The target is an 8-oxo-dGTP diphosphatase from Saccharospirillum, a type of enzyme that hydrolyzes oxidized guanine nucleotides.

Target sequence: MTKRIVHVAVGMVLDGDNVLIAKRGNHQHQGGLWEFPGGKVEPGETTPQALKRELAEEVGLNVDPVRMIELTCLEFDYGDKAVRLDTWICRQFSGQASGLEGQSVRWVPVAELAQYDFPQANQQMIEQLQAYLAK

The binder is a 116-residue nanobody, starting as: QVQLQESGGGLVQAGGSLRLSCAASGNISIFDATGWYRQAPGKEREFVAGITRQRTSYADSVKGRFTISRDNAKNTVYLQMNSLKPEDTAVYYCAAYIYLLRSDYWGQGTQVTVSS

Predicted structure:
């Protein structure tokens, strides 16, 4: 059985020890979940290219794909689909973060991320970010 | 394929109680959020209650009367509805969300009718 693989990119945009997070707007299934900006990688894109596009569309930030740093690549199995999740760090950006798709955005200290309700997949990414920053 | 099946709806007198169930076809732990929505005739679908791994949330109109819960062993989400009012009459839908798949899933709905 050939399993379909969905490629997702997530951007951890850092300003010092603060990271940008977003909360889904008043959509269906809004339980107050926070998330990192990102989305599916389109055919013909690299992960940094997808993040440049997604960050501009979702939060209005312009990032330089060449200056992004890969944090982690994880796989999650959902039965008939699997997700490849590429998480990258971006410290070089311009613009002012705002929720261009109706989401709330917030800069929060990475040390305080445990206070926010995140999807389960994000917990591994948060641990990796915290380890990265402790170096 | 993820499928959701509601049950437990029916006719009840004002002041009464009902418990709705939403059974998932797969492991409910994969859902990042689950919840209940309702739609009365001629109105838009509205949020009723939601549950994540860390929190529950409720629409103002149901706080104190409705309780959402999750039983992972039974792959089921519940809505306990107490002190029902005629205004609670609607089709109630179970919904679920998987973040990494960017996917929302809906049941077919169950009718709740509260008579005066």
């Amino acid at each position: 059985m050939t399993k379909r693989i969905v490629h997702v990119a997530v951007g951890m945009v850092l300003d010092g020890d603060n990271v940008l997070i977003a909360k889904r707007g008043n959509h269906q299934h809004q339980g107050g979940l926070w998330e990192f900006p990102g989305g599916k990688v389109e055919p013909g894109e690299t992960t940094p290219q997808a993040l440049k596009r997604e960050l501009a569309e979702e939060v209005g930030l312009n990032v330089d794909p060449v200056r992004m740093i890969e944090l982690t690549c994880l796989e999650f199995d959902y039965g008939d689909k699997a997700v490849r999740l590429d998480t990258w760090i971006c410290r070089q950006f311009s613009g002012q973060a705002s929720g261009l798709e109706g989401q709330s955005v917030r800069w929060v200290p990475v040390a305080e991320l445990a206070q926010y309700d995140f999807p389960q997949a994000n917990q591994q990414m948060i641990e990796q970010l915290q380890a990265y920053l402790a170096k | 394929q993820v499928q959701l099946q509601e049950s437990g709806g029916g006719l009840v007198q004002a002041g009464g109680s009902l418990r709705l169930s939403c059974a998932a076809s797969g492991n409910i732990s994969i859902f990042d959020a689950t919840g209940w929505y309702r739609q009365a005739p001629g109105k838009e679908r509205e949020f009723v209650a939601g549950i994540t791994r860390q929190r529950t949330s409720y629409a103002d109109s149901v706080k104190g009367r409705f309780t959402i819960s999750r039983d992972n062993a039974k792959n089921t989400v519940y809505l306990q509805m107490n002190s029902l009012k005629p205004e609670d009459t609607a089709v109630y839908y179970c919904a679920a969300y998987i973040y990494l798949l960017r996917s929302d899933y809906w049941g077919q709905g169950t009718q709740v009718t509260v008579s005066s």

Numbering is sequential along each chain, with no antibody scheme applied. The target's site combines a hydrophobic patch (Phe76, Tyr78, Val83, Leu85, Ala121), a polar region around Arg24, His29 and Glu35, and a stretch from Asp117 to Gln120. All structures and binding outcomes here are computed, not measured. Each variant is compared with its parent, the best design so far.

## Variant 1

Relative to the parent, p.Ile30Leu seems to leave predicted complex formation unaffected. In CDR1, either aliphatic side chain rests against target Tyr78, so branching appears to matter little. The change is not kept.

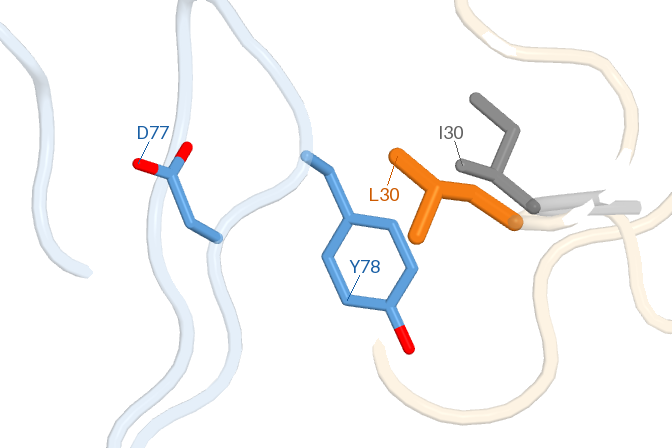
The p.Ile30Leu change, with the old side chain gray, the new one orange, and target Asp77 and Tyr78 blue. Dashes in these pictures mark polar contacts in a single prediction; the text follows the consensus of the predictions, so the two can differ.

## Variant 2

With p.Asp104Tyr, predicted affinity is about the same as the parent's. The CDR3 aspartate forms a salt bridge with target Arg24 and a hydrogen bond to His29, whereas tyrosine only grazes target Gln30. A new salt bridge between binder Arg55 and target Asp117 may compensate. The parent stays.

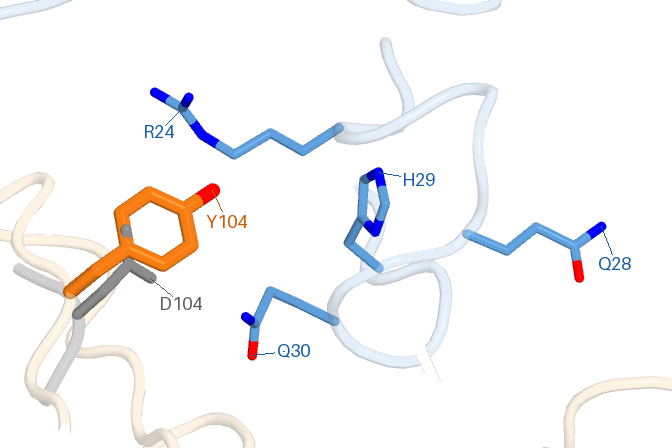
The p.Asp104Tyr change beside target Arg24, Gln28, His29 and Gln30.

## Variant 3

Here p.Gln54Tyr + p.Ile98Val + p.Leu100Trp + p.Leu101Phe is assessed, and modelled binding is weaker than the parent's. In CDR2, Tyr54 adds hydrogen bonds to target Gln123 and the Phe118 backbone. In CDR3, Val98 still meets target Tyr78, Trp100 trades target Phe76 and Tyr78 for Val8 and Asn122, and Phe101 trades target Val83 for Val6. The binder shifts, and its Thr52 and Arg102 lose hydrogen bonds. Added bulk may be responsible, but no change is isolated, and none is kept.

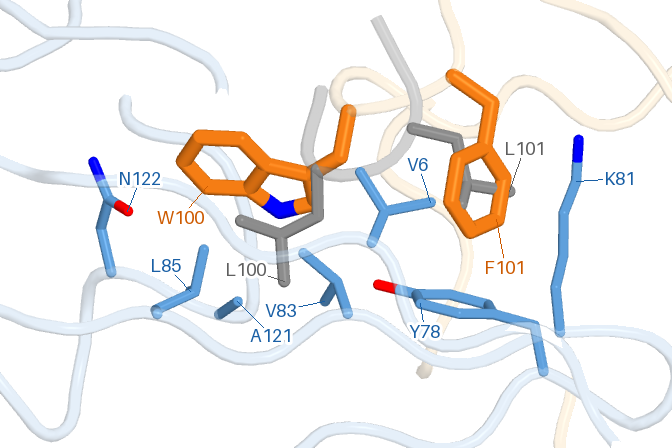
The p.Leu100Trp + p.Leu101Phe changes among target residues including Val6, Tyr78, Val83 and Asn122.

## Variant 4

For p.Tyr105Asp, predicted binding probably persists unchanged. Neither side chain at this CDR3 position engages the target consistently, which may explain the tolerance. The parent stands.

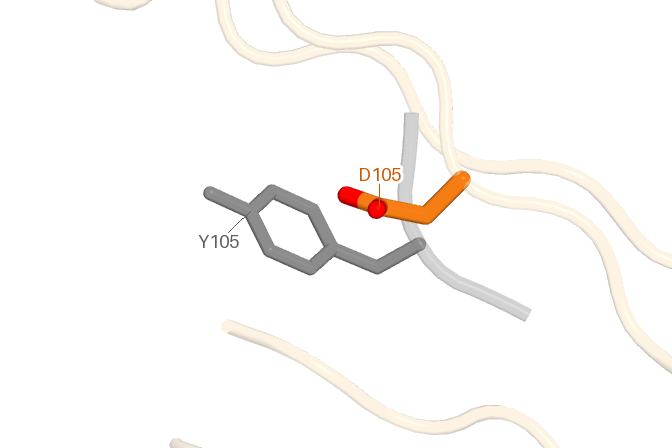
The p.Tyr105Asp change, with no target residue near enough to draw.

## Variant 5

In predicted binding, p.Asp32Asn makes the binder far inferior to the parent. Asp32 in CDR1 lies against target Pro119 and hydrogen-bonds to the Gln120 backbone. The variant cannot be placed reliably, so its contacts are unknown. Asparagine is similar in size but neutral, suggesting that the carboxylate, a stronger hydrogen-bond acceptor, matters. Aspartate stays.

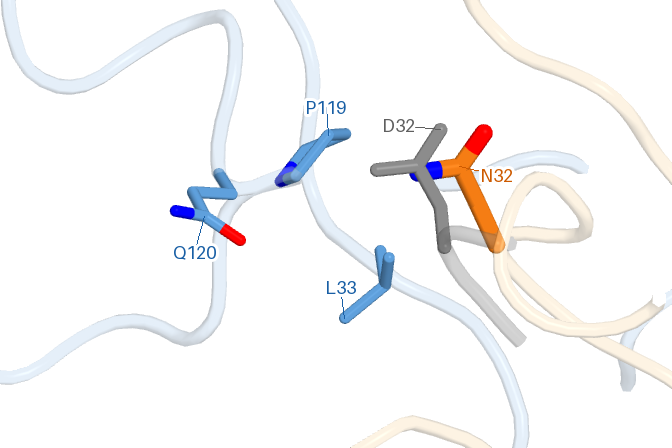
The p.Asp32Asn change near target Leu33, Pro119 and Gln120.

## Variant 6

The change p.Leu100Met is evaluated for its effect on binding, and the computed call is neutral. Methionine, also nonpolar, reaches from CDR3 to the same hydrophobic target residues as leucine. It is not carried forward.

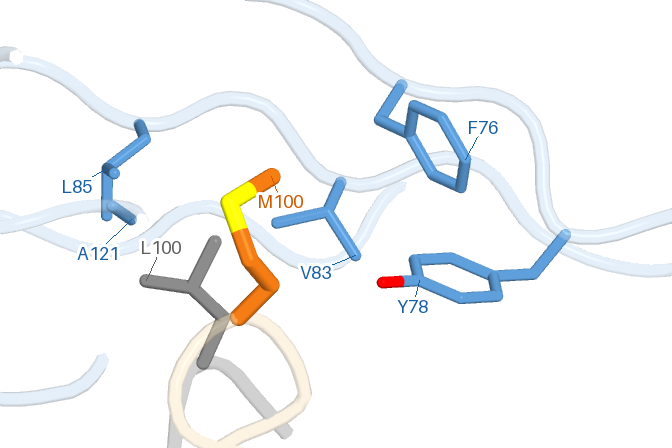
The p.Leu100Met change against target Phe76, Tyr78, Val83, Leu85 and Ala121.

## Variant 7

Compared with the parent, p.Ala96Ile appears to leave modelled complex formation unaffected. The CDR3 backbone hydrogen bond to target His29 gives way to a glancing contact. Binder Asp104 gains hydrogen bonds to target His27 and Gln30, possibly offsetting the loss. The parent remains.

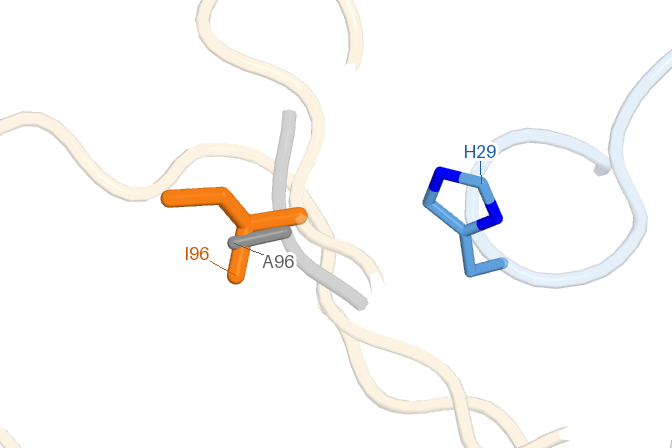
The p.Ala96Ile change next to target His29.

## Variant 8

With p.Thr52Gly + p.Ala96Leu + p.Arg102Gln + p.Tyr105Glu, expected affinity is lower than the parent's. No dependable complex emerges. Glycine removes the side chain of binder Thr52, which hydrogen-bonds to target Asp117, and glutamine cannot reproduce the salt bridge from binder Arg102 to target Glu35. Either could contribute, as could the other changes. All are dropped.

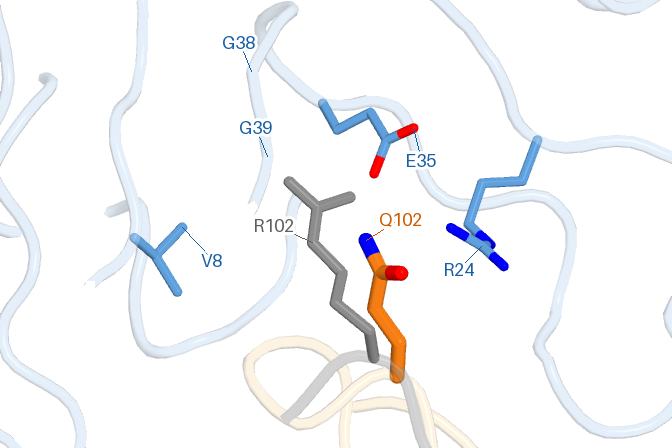
The p.Arg102Gln change near target Val8, Arg24, Glu35, Gly38 and Gly39.

## Variant 9

Next p.Ala33Tyr is assessed, and predicted binding is stronger than the parent's. The CDR1 alanine only brushes target His29 and Leu33, while tyrosine settles against His29, plausibly filling unused space. The binder repositions: its Arg55 forms a salt bridge with target Asp117 and its Tyr99 hydrogen-bonds to the target Leu33 backbone, although framework Tyr37 lets go of target Gln28 and His29. This variant becomes the parent.

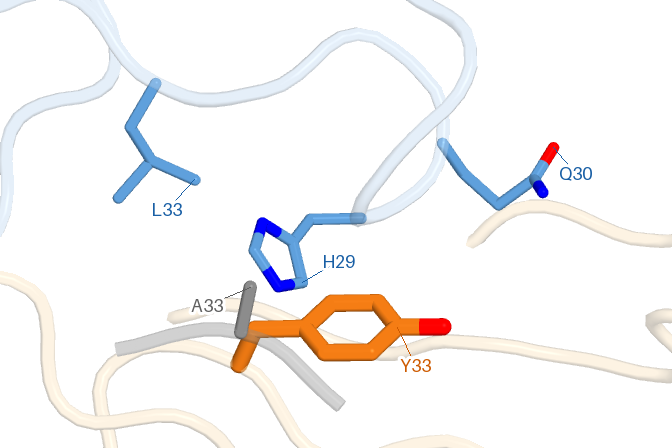
The p.Ala33Tyr change beside target His29, Gln30 and Leu33.

## Variant 10

For p.Thr52His + p.Leu100Tyr + p.Leu101Met + p.Arg102Val, predicted binding deteriorates sharply. The complex is too uncertain to assign new contacts. Valine forfeits the salt bridge to target Glu35, and the larger residues at binder positions 52 and 100 may crowd target Asp117 and the hydrophobic patch, respectively. These causes cannot be separated, and nothing is kept.

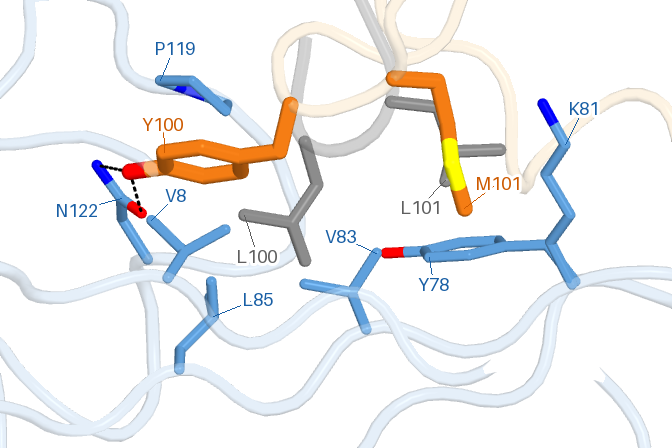
The p.Leu100Tyr + p.Leu101Met changes among target residues including Val8, Tyr78, Val83 and Leu85.

## Variant 11

Now in the Tyr33 background, p.Leu100Met makes the binder inferior to the parent in modelled binding. Methionine again covers the same target patch, so local contacts do not explain the result. The binder moves, however, losing the hydrogen bonds from its Asp32 to target Gln120 and its Thr52 to target Asp117. A previously neutral change can apparently become costly in another background. Leucine is retained.

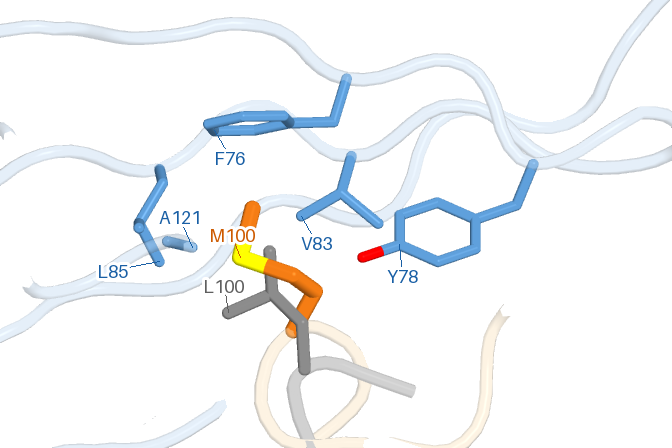
The p.Leu100Met change with target Phe76, Tyr78, Val83, Leu85 and Ala121.

## Variant 12

The combination p.Ser57Asn + p.Ile98Leu + p.Leu100Ala + p.Arg102Phe is evaluated, and the computed call on binding is favorable. In CDR2, Ser57 only skims target Gln30, whereas Asn57 hydrogen-bonds to the target Gly31 backbone. In CDR3, Leu98 keeps the contact with target Tyr78, and Ala100 gives up all of the hydrophobic patch except Tyr78.

Binder Arg102 pairs with target Glu35 but also sits near the like-charged target Arg24. Phenylalanine instead lies against target Val8, Gly38 and Gly39, plausibly relieving repulsion while burying a flat nonpolar surface. As the binder resettles, its Tyr97 contacts target Arg24 and hydrogen-bonds to Glu35, and its Tyr99 reaches target Val10. No single change can be credited, and all pass into the new parent.

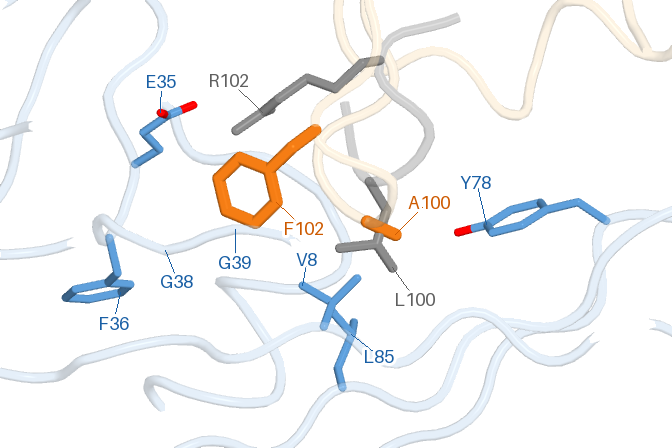
The p.Leu100Ala + p.Arg102Phe changes among target residues including Val8, Glu35, Gly38, Gly39 and Tyr78.

## Variant 13

Relative to the parent, p.Asp32Gly + p.Gln54Arg + p.Tyr99Arg + p.Leu101Phe is predicted to strongly disfavor complex formation. No trustworthy placement results. The set removes the binder's Asp32 carboxylate and its Tyr99, which nestles among target Val10, Glu35 and Pro119 and hydrogen-bonds to Asn122 and the Phe36 backbone. Both losses are plausible causes, though neither is isolated here. The parent stays.

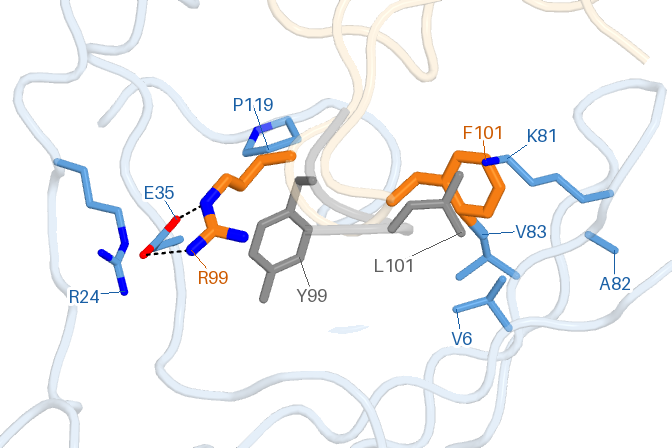
The p.Tyr99Arg + p.Leu101Phe changes near target residues including Val6, Arg24, Glu35, Val83 and Pro119.

## Variant 14

With p.Asn57Leu + p.Tyr97Arg + p.Ala100Ile + p.Leu101Gln, computed affinity is far lower than the parent's. Binder Leu57 loses the hydrogen bond to target Gly31. Binder Arg97 gives up target His29, Gln30 and Glu35, keeping only Arg24, a potentially repulsive neighbor. Binder Ile100 regains the hydrophobic patch, and Gln101 still touches target Val6 and Val83. The binder shifts, breaking its Asp32 hydrogen bond and its Tyr33 packing against target His29. Refilling the patch apparently cannot offset these losses, and the set is discarded.

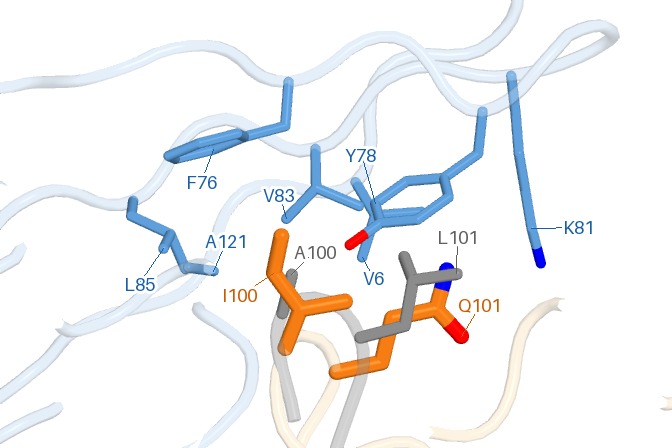
The p.Ala100Ile + p.Leu101Gln changes among target residues including Val6, Phe76, Tyr78, Val83 and Leu85.

## Variant 15

Here p.Asp32Tyr is assessed, and predicted binding is much weaker than the parent's. The variant finds no convincing position on the target. A bulky ring replaces the carboxylate beside target Pro119 and Gln120. Since the similarly sized asparagine also fares badly, loss of the carboxylate is the simplest shared explanation. The parent is retained.

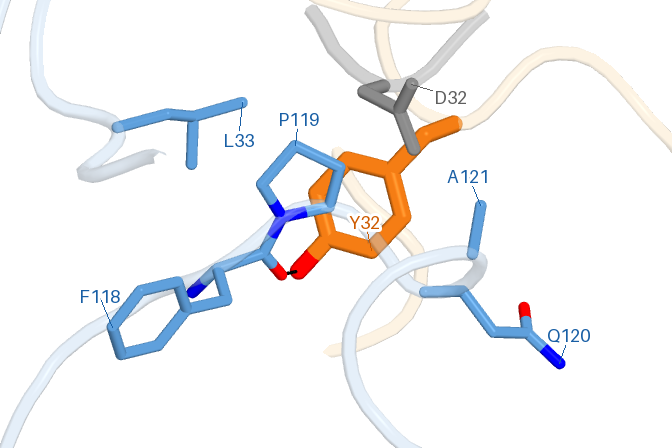
The p.Asp32Tyr change near target Leu33, Phe118, Pro119, Gln120 and Ala121.

## Variant 16

For p.Ile30Asn + p.Arg55Tyr + p.Asn57Met + p.Tyr99Phe, modelled binding deteriorates greatly. Binder Asn30 still meets target Tyr78. In CDR2, Tyr55 exchanges the salt bridge with target Asp117 for a hydrogen bond to the Gly31 backbone, while Met57 touches that glycine without bonding. Binder Phe99, lacking a hydroxyl, loses the hydrogen bonds to target Phe36 and Asn122. Target Asp117 also loses its hydrogen bond with binder Thr52. Stripping these polar links probably contributes, though individual shares are unknown. Nothing is kept.

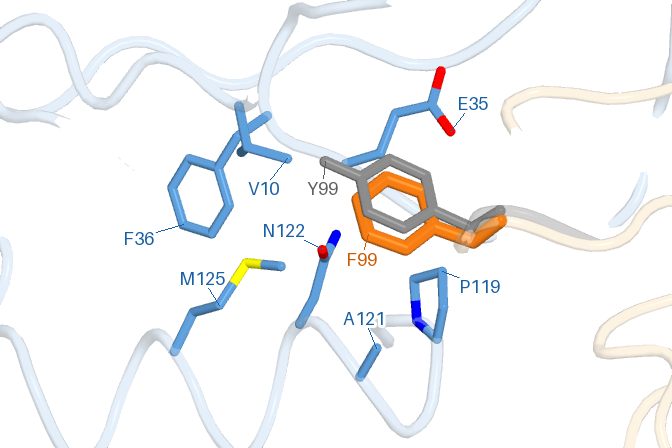
The p.Tyr99Phe change among target residues including Glu35, Phe36, Pro119, Asn122 and Met125.

## The resulting design

The best design is variant 12, carrying p.Ala33Tyr + p.Ser57Asn + p.Ile98Leu + p.Leu100Ala + p.Arg102Phe. Its predicted binding is far better than the starting design's, and its interface is modelled with confidence.

Final sequence: QVQLQESGGGLVQAGGSLRLSCAASGNISIFDYTGWYRQAPGKEREFVAGITRQRTNYADSVKGRFTISRDNAKNTVYLQMNSLKPEDTAVYYCAAYLYALFSDYWGQGTQVTVSS

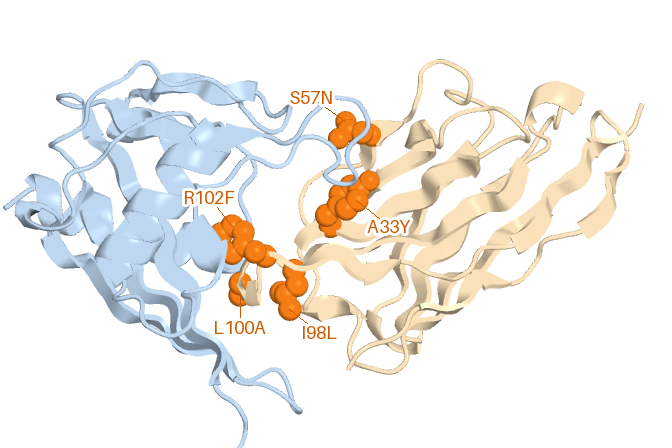
The whole final complex, with the target pale blue, the binder pale orange, and side chains that differ from the start as orange spheres.

## What the predictions favor

The clearest preferences, each supported by a lone change, lie in CDR1: aspartate at position 32 for the target Gln120 backbone, and tyrosine at 33 against target His29.

Other preferences are inferred from combined changes. In CDR2, the predictions favor polar side chains, with Thr52 and Arg55 engaging target Asp117 and Asn57 bonding to target Gly31. In CDR3, they favor tyrosines that both pack and hydrogen-bond, Tyr97 to target Glu35 and Tyr99 to target Phe36 and Asn122, along with an uncharged aromatic at 102 over target Val8, Gly38 and Gly39. Aliphatic residues suit binder positions 98, 100 and 101, and alanine suffices at 100 in the final context. Binder positions 30, 96, 104 and 105 tolerate the single changes tried on the starting design.

The predictions argue against replacing binder Asp32, and against combinations that put large aromatics at binder position 100, put arginine at 97 or 99, or trade the polar links of CDR2 and Tyr99 for nonpolar contact.